Mutating a minibinder against a thioesterase domain-containing protein

The starting design is a 78-residue helical minibinder that lays its second and third helices across several strands and an adjoining loop of its target, a thioesterase domain-containing protein from Alphaproteobacteria. All structures and binding outcomes described here come from computational prediction, not from measurement.

Target sequence, possibly one domain of the protein: MTTPNLATEGWRLRDSRQFPNTIGTLWERDIDGLPSLGMICEPGHDNGNGAMHGGIVATLCDIGLGCVVGQFRNPDPHAPRVQSATIQLNISFAGAIFQGQLVESRGRIGRATRSLTFASGELVVGEEVVATMQGVFKVVPIRAPA

Starting binder sequence: GRPELAAQLRGLPETEDQAIRINQIVPVTRLYSRSDDSREALDIFDQLEEVAEAMFADPNPPALEVARDLLNEARALQ

Folding the sequences together gives this model.
Amino acid sequence: MTTPNLATEGWRLRDSRQFPNTIGTLWERDIDGLPSLGMICEPGHDNGNGAMHGGIVATLCDIGLGCVVGQFRNPDPHAPRVQSATIQLNISFAGAIFQGQLVESRGRIGRATRSLTFASGELVVGEEVVATMQGVFKVVPIRAPA
Amino acid sequence: GRPELAAQLRGLPETEDQAIRINQIVPVTRLYSRSDDSREALDIFDQLEEVAEAMFADPNPPALEVARDLLNEARALQ
């Protein structure tokens, strides 16, 4: 089984060097100026019944919204970074994701206040919605490095 | 009380977007109602009220009224 050539479709590797990298290779690209997260479903993602485990789906929902929130809160890459944390996440699992499929996020900002960002979106395989998600993200202090 | 107000609010959306926002406002309100940091909690409640005003004021004033009552009960715990 060969992986599609995501680089020719505008995808680039996302290197977070944190928890997300423990679940497999993450990709990102911009669609209409908004970040989209991508992942190919691999054998290690199996839920025991041939489909991507719901925990991986939930992780993609969280990161997929988080990258849109991060871009929204950090429009100038040379300014000090504003970090947000998820404080509420709703997910509806609308369809299965099978091995070899590319799942992609589509996120958007609904409303933002001084320290709260309300974001929503979908995960898709091709044009089929496989999950919907809504999240509330709170600006948090950046902890100093050790 | 707050369980009654939360249930009342969940019954008042007129759109799916309003229902989604209610299902975010209620649990975030509950989360900060028990916060040890009262200044932060009150600031969060002010921001949630701002969101409720933006979502409900013109198209759904009854939902805005109940959302304000819920937030005021949460403020009283601080």

On binder helix 2, I20 rests against target Q134, R21 against F118, Q24 against F118 and V136, P27 against Q88, V28 against I87 and V136, and Y32 against K138. On helix 3, I44, L48 and V51 cover the target's nonpolar L116 and F118, while V51 and A54 meet target R111. Binder E40 and D43 form salt bridges with target K138 and R114, respectively, and binder Q47 hydrogen-bonds to the target loop spanning T113 to S115. Each round mutates the best design so far and is compared with it.

Round 1. What happens with R to E at position 21, L to A at position 31 and L to M at position 48?

Prediction: Computed binding goes down sharply, and the set is dropped. Originally R21 lies against target F118, L48 meets target L116 and L31 grazes target I87. The variant cannot be placed reliably on the target, and this round cannot assign the loss to any one mutation.

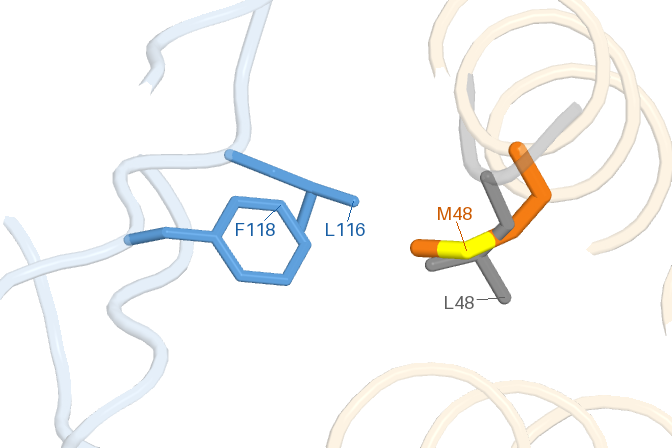
L to M at position 48, with the old side chain in gray, the new one in orange and target L116 and F118 in blue. Here and below, any dashes link polar atoms that lie close in one sampled model; the discussion ignores those that don't recur across predictions.

Round 2. How does P to G at position 27, in helix 2, fare?

Prediction: It is predicted to be harmless, but brings no gain and is not kept. The proline ring leans on target Q88, which glycine hardly reaches, and binder A54 loses its contact with target R111. The ring's contact therefore seems dispensable.

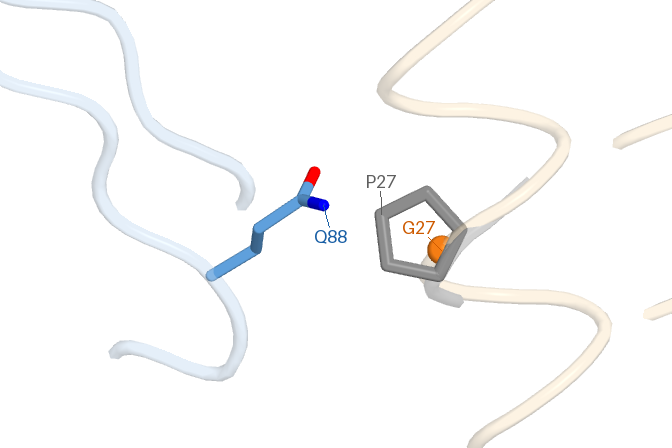
P to G at position 27, beside target Q88.

Round 3. What follows from L to Y at position 31, also in helix 2?

Prediction: The variant underperforms in silico and is set aside. Leucine brushes target I87, whereas tyrosine finds no lasting partner, although binder Q24 gains contact with target Q88. The larger, more polar ring may fit this edge of the interface poorly.

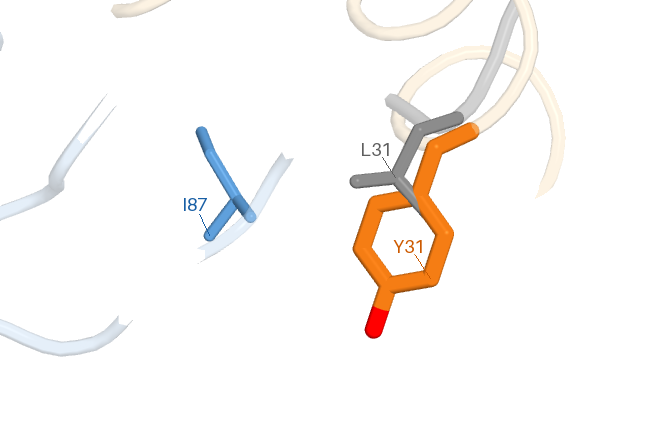
L to Y at position 31, near target I87.

Round 4. What about Q to E at position 24 together with Y to W at position 32?

Prediction: The calculation strongly disfavors the pair, which is discarded. Q24 normally covers target F118 and V136, and Y32 flanks target K138, but the variant has no dependable bound arrangement. Burying a charge against nonpolar side chains is a plausible cost, though the bulkier tryptophan could also contribute.

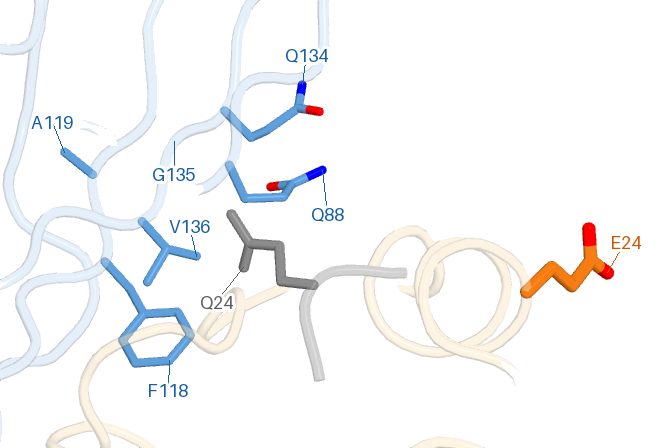
Q to E at position 24, overlaid on the earlier pose, among target residues including F118, Q134 and V136.

Round 5. What is the effect of L to E at position 31 with Y to A at position 32?

Prediction: These mutations are predicted to impair binding severely, and neither is retained. The model no longer settles on a binding mode. Alanine removes the ring that lay along target K138, and glutamate puts a charge near the nonpolar target I87, so either could be responsible.

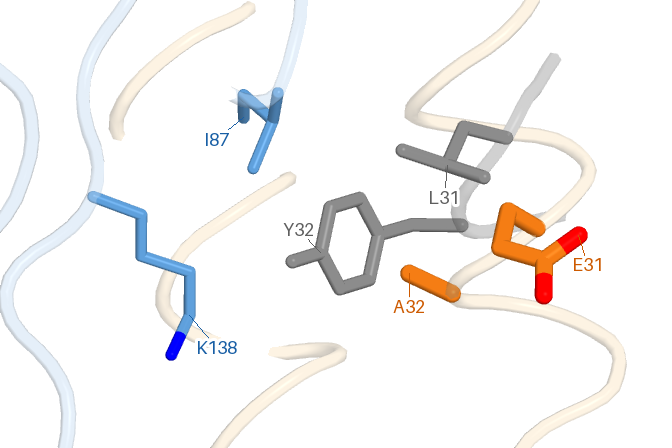
Y to A at position 32 and L to E at position 31, overlaid on the earlier pose, with target I87 and K138.

Round 6. How does L to Y at position 31 do when joined by E to F at position 50, in helix 3?

Prediction: Computed binding falls steeply, so the starting design stays. L31 and E50 only skim target I87 and T113, respectively, yet the variant's placement becomes uncertain. Those light contacts do not explain so large a loss. Tyrosine alone costs less in round 3, suggesting that F50 adds to the damage.

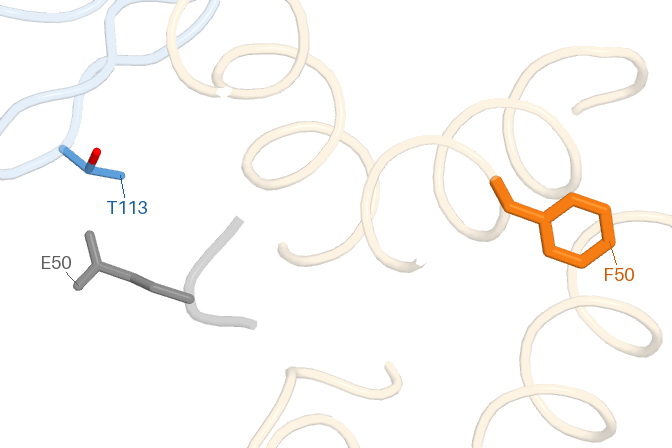
E to F at position 50, overlaid on the earlier pose, near target T113.

Round 7. What comes of N to D at position 23 and L to V at position 48?

Prediction: The combination is predicted to be harmful and is left behind. Either residue at position 23 makes only glancing contact with target Q88 and N90, but the shorter valine gives up most of leucine's contact with target L116. The binder shifts, with its Q24 gaining contact with target Q134 and its Q47 easing away from target S115. Poorer nonpolar packing is a likely cause, though it is not isolated.

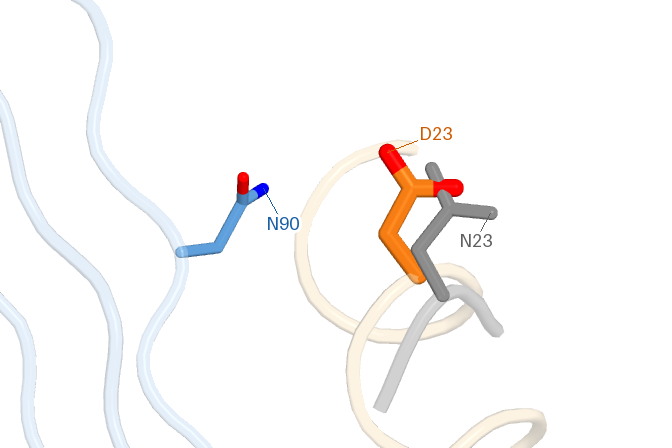
N to D at position 23, beside target N90.

Round 8. What does R to E at position 21 do by itself?

Prediction: Computed binding goes down, and arginine stays. Its long side chain lies against target F118, while the glutamate variant yields no trustworthy complex. An aromatic ring generally suits a long, positive neighbor better than a shorter, negative one, which may also explain part of round 1.

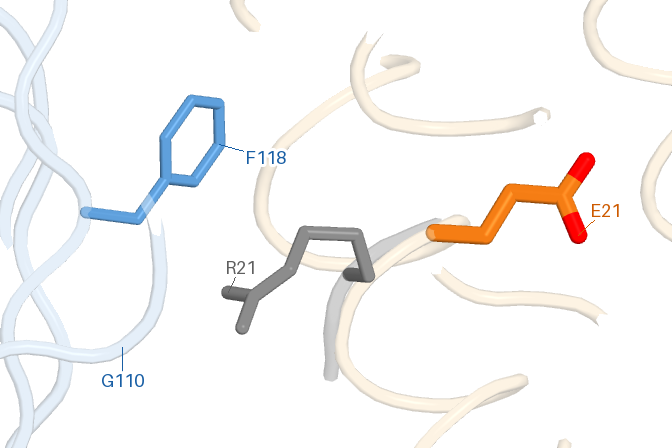
R to E at position 21, with target G110 and F118.

Round 9. What if helix 3 takes E to R at position 40, Q to I at position 47 and L to I at position 48?

Prediction: The variant underperforms badly in silico and is not kept. Its position on the target is unresolved, but the old contacts suggest reasons. Arginine reverses the charge facing target K138, I47 cannot make glutamine's side-chain hydrogen bonds to the target loop, and I48 changes the shape presented to target L116. Their separate costs are unknown.

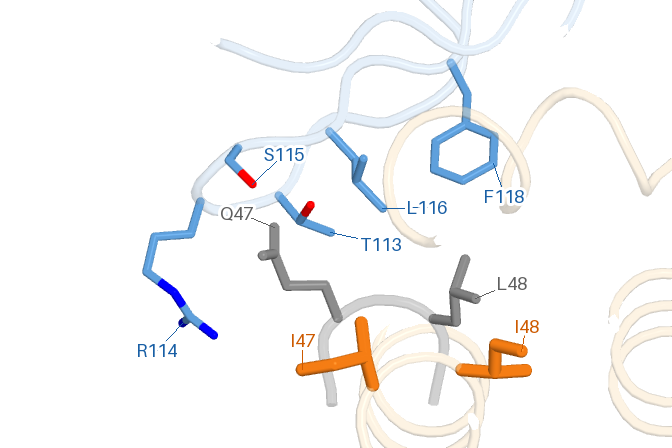
Q to I at position 47 and L to I at position 48, overlaid on the earlier pose, with target T113 to L116 and F118.

Round 10. How does E to A at position 40 fare alone?

Prediction: It is predicted to be very harmful, so glutamate remains. E40 lies against target K138 and pairs with its charge, and with alanine the model finds no convincing placement. This single mutation suggests that the salt bridge and its accompanying packing anchor the interface.

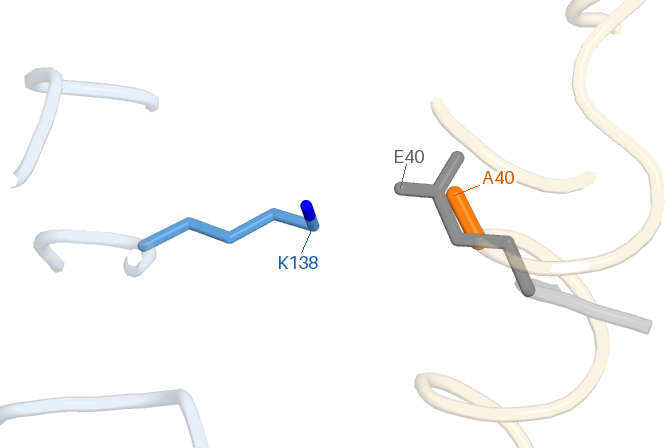
E to A at position 40, overlaid on the earlier pose, with target K138.

Round 11. What results from Q to S at position 24?

Prediction: Serine is heavily disfavored by the calculation and is not adopted. Glutamine reaches target F118 and V136, whereas the variant's contacts cannot be established. Serine is also polar and neutral, so glutamine's length probably matters for filling this space.

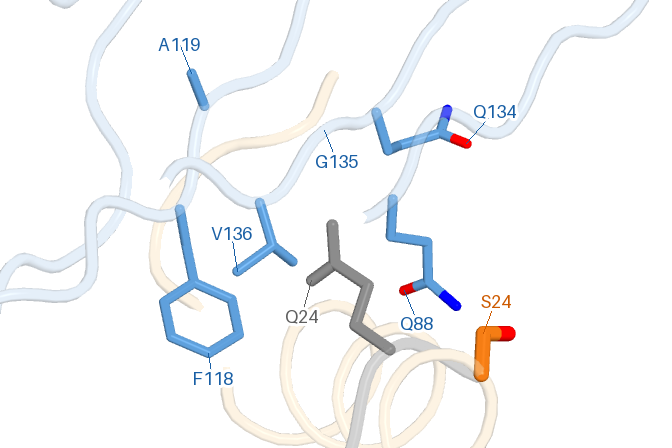
Q to S at position 24, with target residues including Q88, F118 and V136.

Round 12. What happens with P to G at position 27, D to E at position 43 and A to E at position 54?

Prediction: The trio is predicted to improve binding and gives the new best design so far. Binder E54 and E50 both gain salt bridges with target R111, and binder L31 settles against target I87. Meanwhile G27 and E43 only graze target Q88 and R114, respectively, and packing is lost between binder Q47 and target S115 and between binder V51 and target R111. Charge pairing around R111 may outweigh these losses, but no mutation can be credited alone.

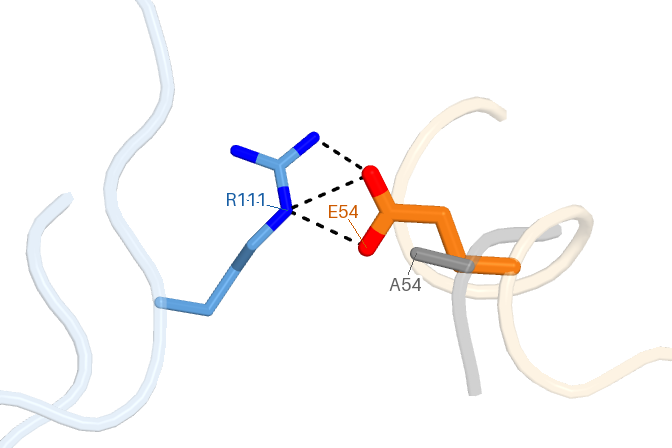
A to E at position 54, beside target R111.

Round 13. What is the effect of R to L at position 2, in helix 1, with E to A at position 54?

Prediction: This variant outperforms the best design so far in silico and replaces it. Neither residue at position 2 holds a contact with the target. A54 still touches target R111 without the salt bridge, and a backbone hydrogen bond appears between binder N23 and target Q88. The contacts do not clearly explain the gain, but the E54 salt bridge is evidently not required.

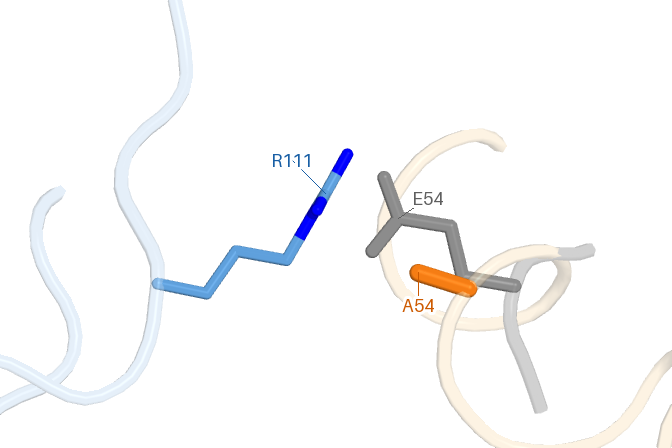
E to A at position 54, beside target R111.

Round 14. How do R to F at position 21 and L to R at position 48 fare together?

Prediction: Computed binding drops a long way, and both are discarded. R21 and L48 normally meet target F118 and L116, and the variant has no well-defined docking position. A charge against the nonpolar L116 is probably costly, though losing arginine at position 21 may matter too.

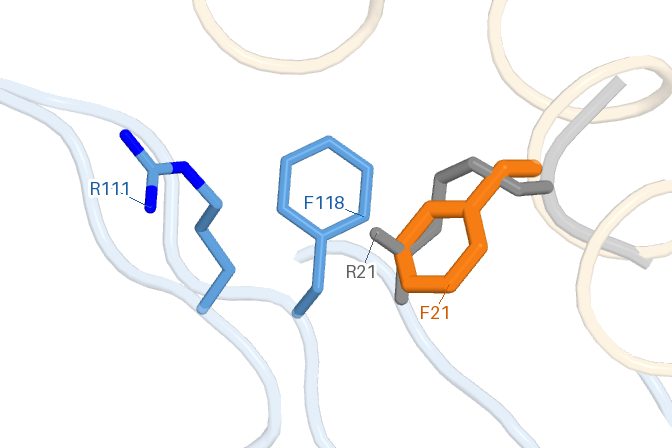
R to F at position 21, overlaid on the earlier pose, with target R111 and F118.

Round 15. What follows from Q to E at position 24 with G to P at position 27?

Prediction: The pair is predicted to impair binding greatly and is not carried forward. E24 still lies against target F118 and V136 but lacks glutamine's contact with target Q88. Proline regains its own contact with Q88, while binder N23 loses its backbone hydrogen bond there. Since proline and glycine perform alike in round 2, a charge on a nonpolar surface is the likelier cause, consistent with round 4.

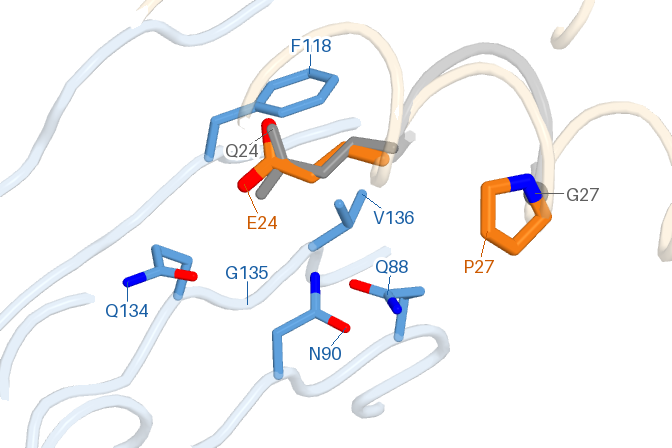
Q to E at position 24 and G to P at position 27, with target residues including Q88, F118 and V136.

Round 16. What about Q to S at position 24 with V to H at position 28?

Prediction: The calculation strongly disfavors this variant, leaving the best design so far unchanged. No reliable complex emerges. Serine alone is already very costly in round 11, so histidine's effect is unclear, although its larger, polar ring may fit poorly where valine meets target I87 and V136.

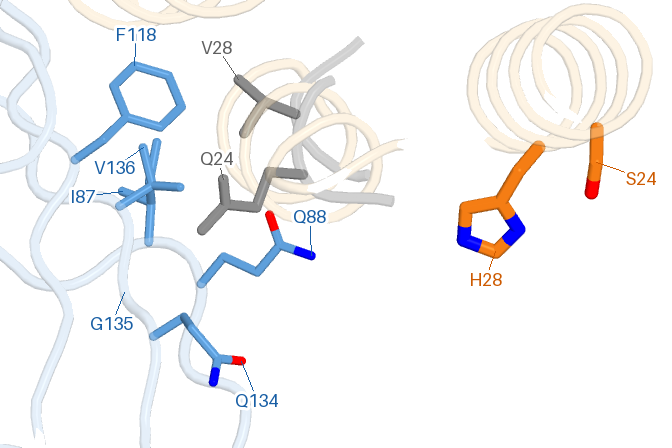
Q to S at position 24 and V to H at position 28, overlaid on the earlier pose, with target residues including I87, F118 and V136.

Round 17. What does M to E at position 55, in helix 3, do?

Prediction: Computed binding goes up, and the mutation is kept. Methionine has no persistent target contact, whereas glutamate lies against target R111 and forms a salt bridge with it. This new charge pair appears to outweigh the loss of the backbone hydrogen bond between binder N23 and target Q88.

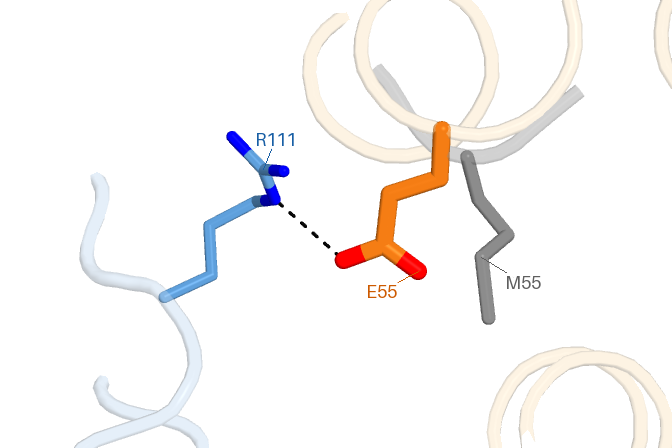
M to E at position 55, beside target R111.

The round 17 design is the best overall, with a confidently modelled interface and far better predicted binding than the start. It carries R to L at position 2, P to G at position 27, D to E at position 43 and M to E at position 55.

Final binder sequence: GLPELAAQLRGLPETEDQAIRINQIVGVTRLYSRSDDSREALEIFDQLEEVAEAEFADPNPPALEVARDLLNEARALQ

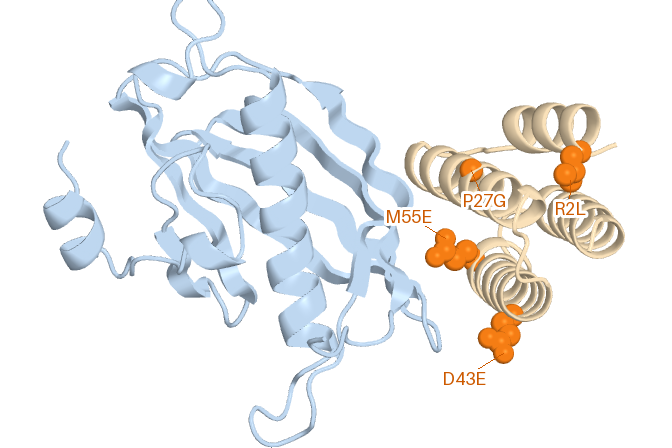
The whole final complex, with the target in pale blue, the binder in pale orange and side chains that differ from the start as orange spheres.

Against this target, the predictions favor an uncharged center bordered by acidic side chains. In the center, they favor nonpolar binder residues at positions 28, 44, 48 and 51 over target I87, V136, L116 and F118, along with a long, neutral glutamine at position 24. Nearby, binder R21 lies against target F118, I20 against Q134 and Y32 against K138, while Q47 hydrogen-bonds to the target loop. At the border, glutamates at binder positions 40, 43 and 55 pair with target K138, R114 and R111, respectively. Single mutations give the clearest support to R21, Q24, E40 and E55, while the other preferences rest on contacts or combined mutations.

The predictions argue against removing the acid at position 40, shortening the side chain at position 24, making position 21 acidic or putting tyrosine at position 31. Less directly, they also disfavor a negative charge at position 24 and replacement of the binder's Y32 or L48.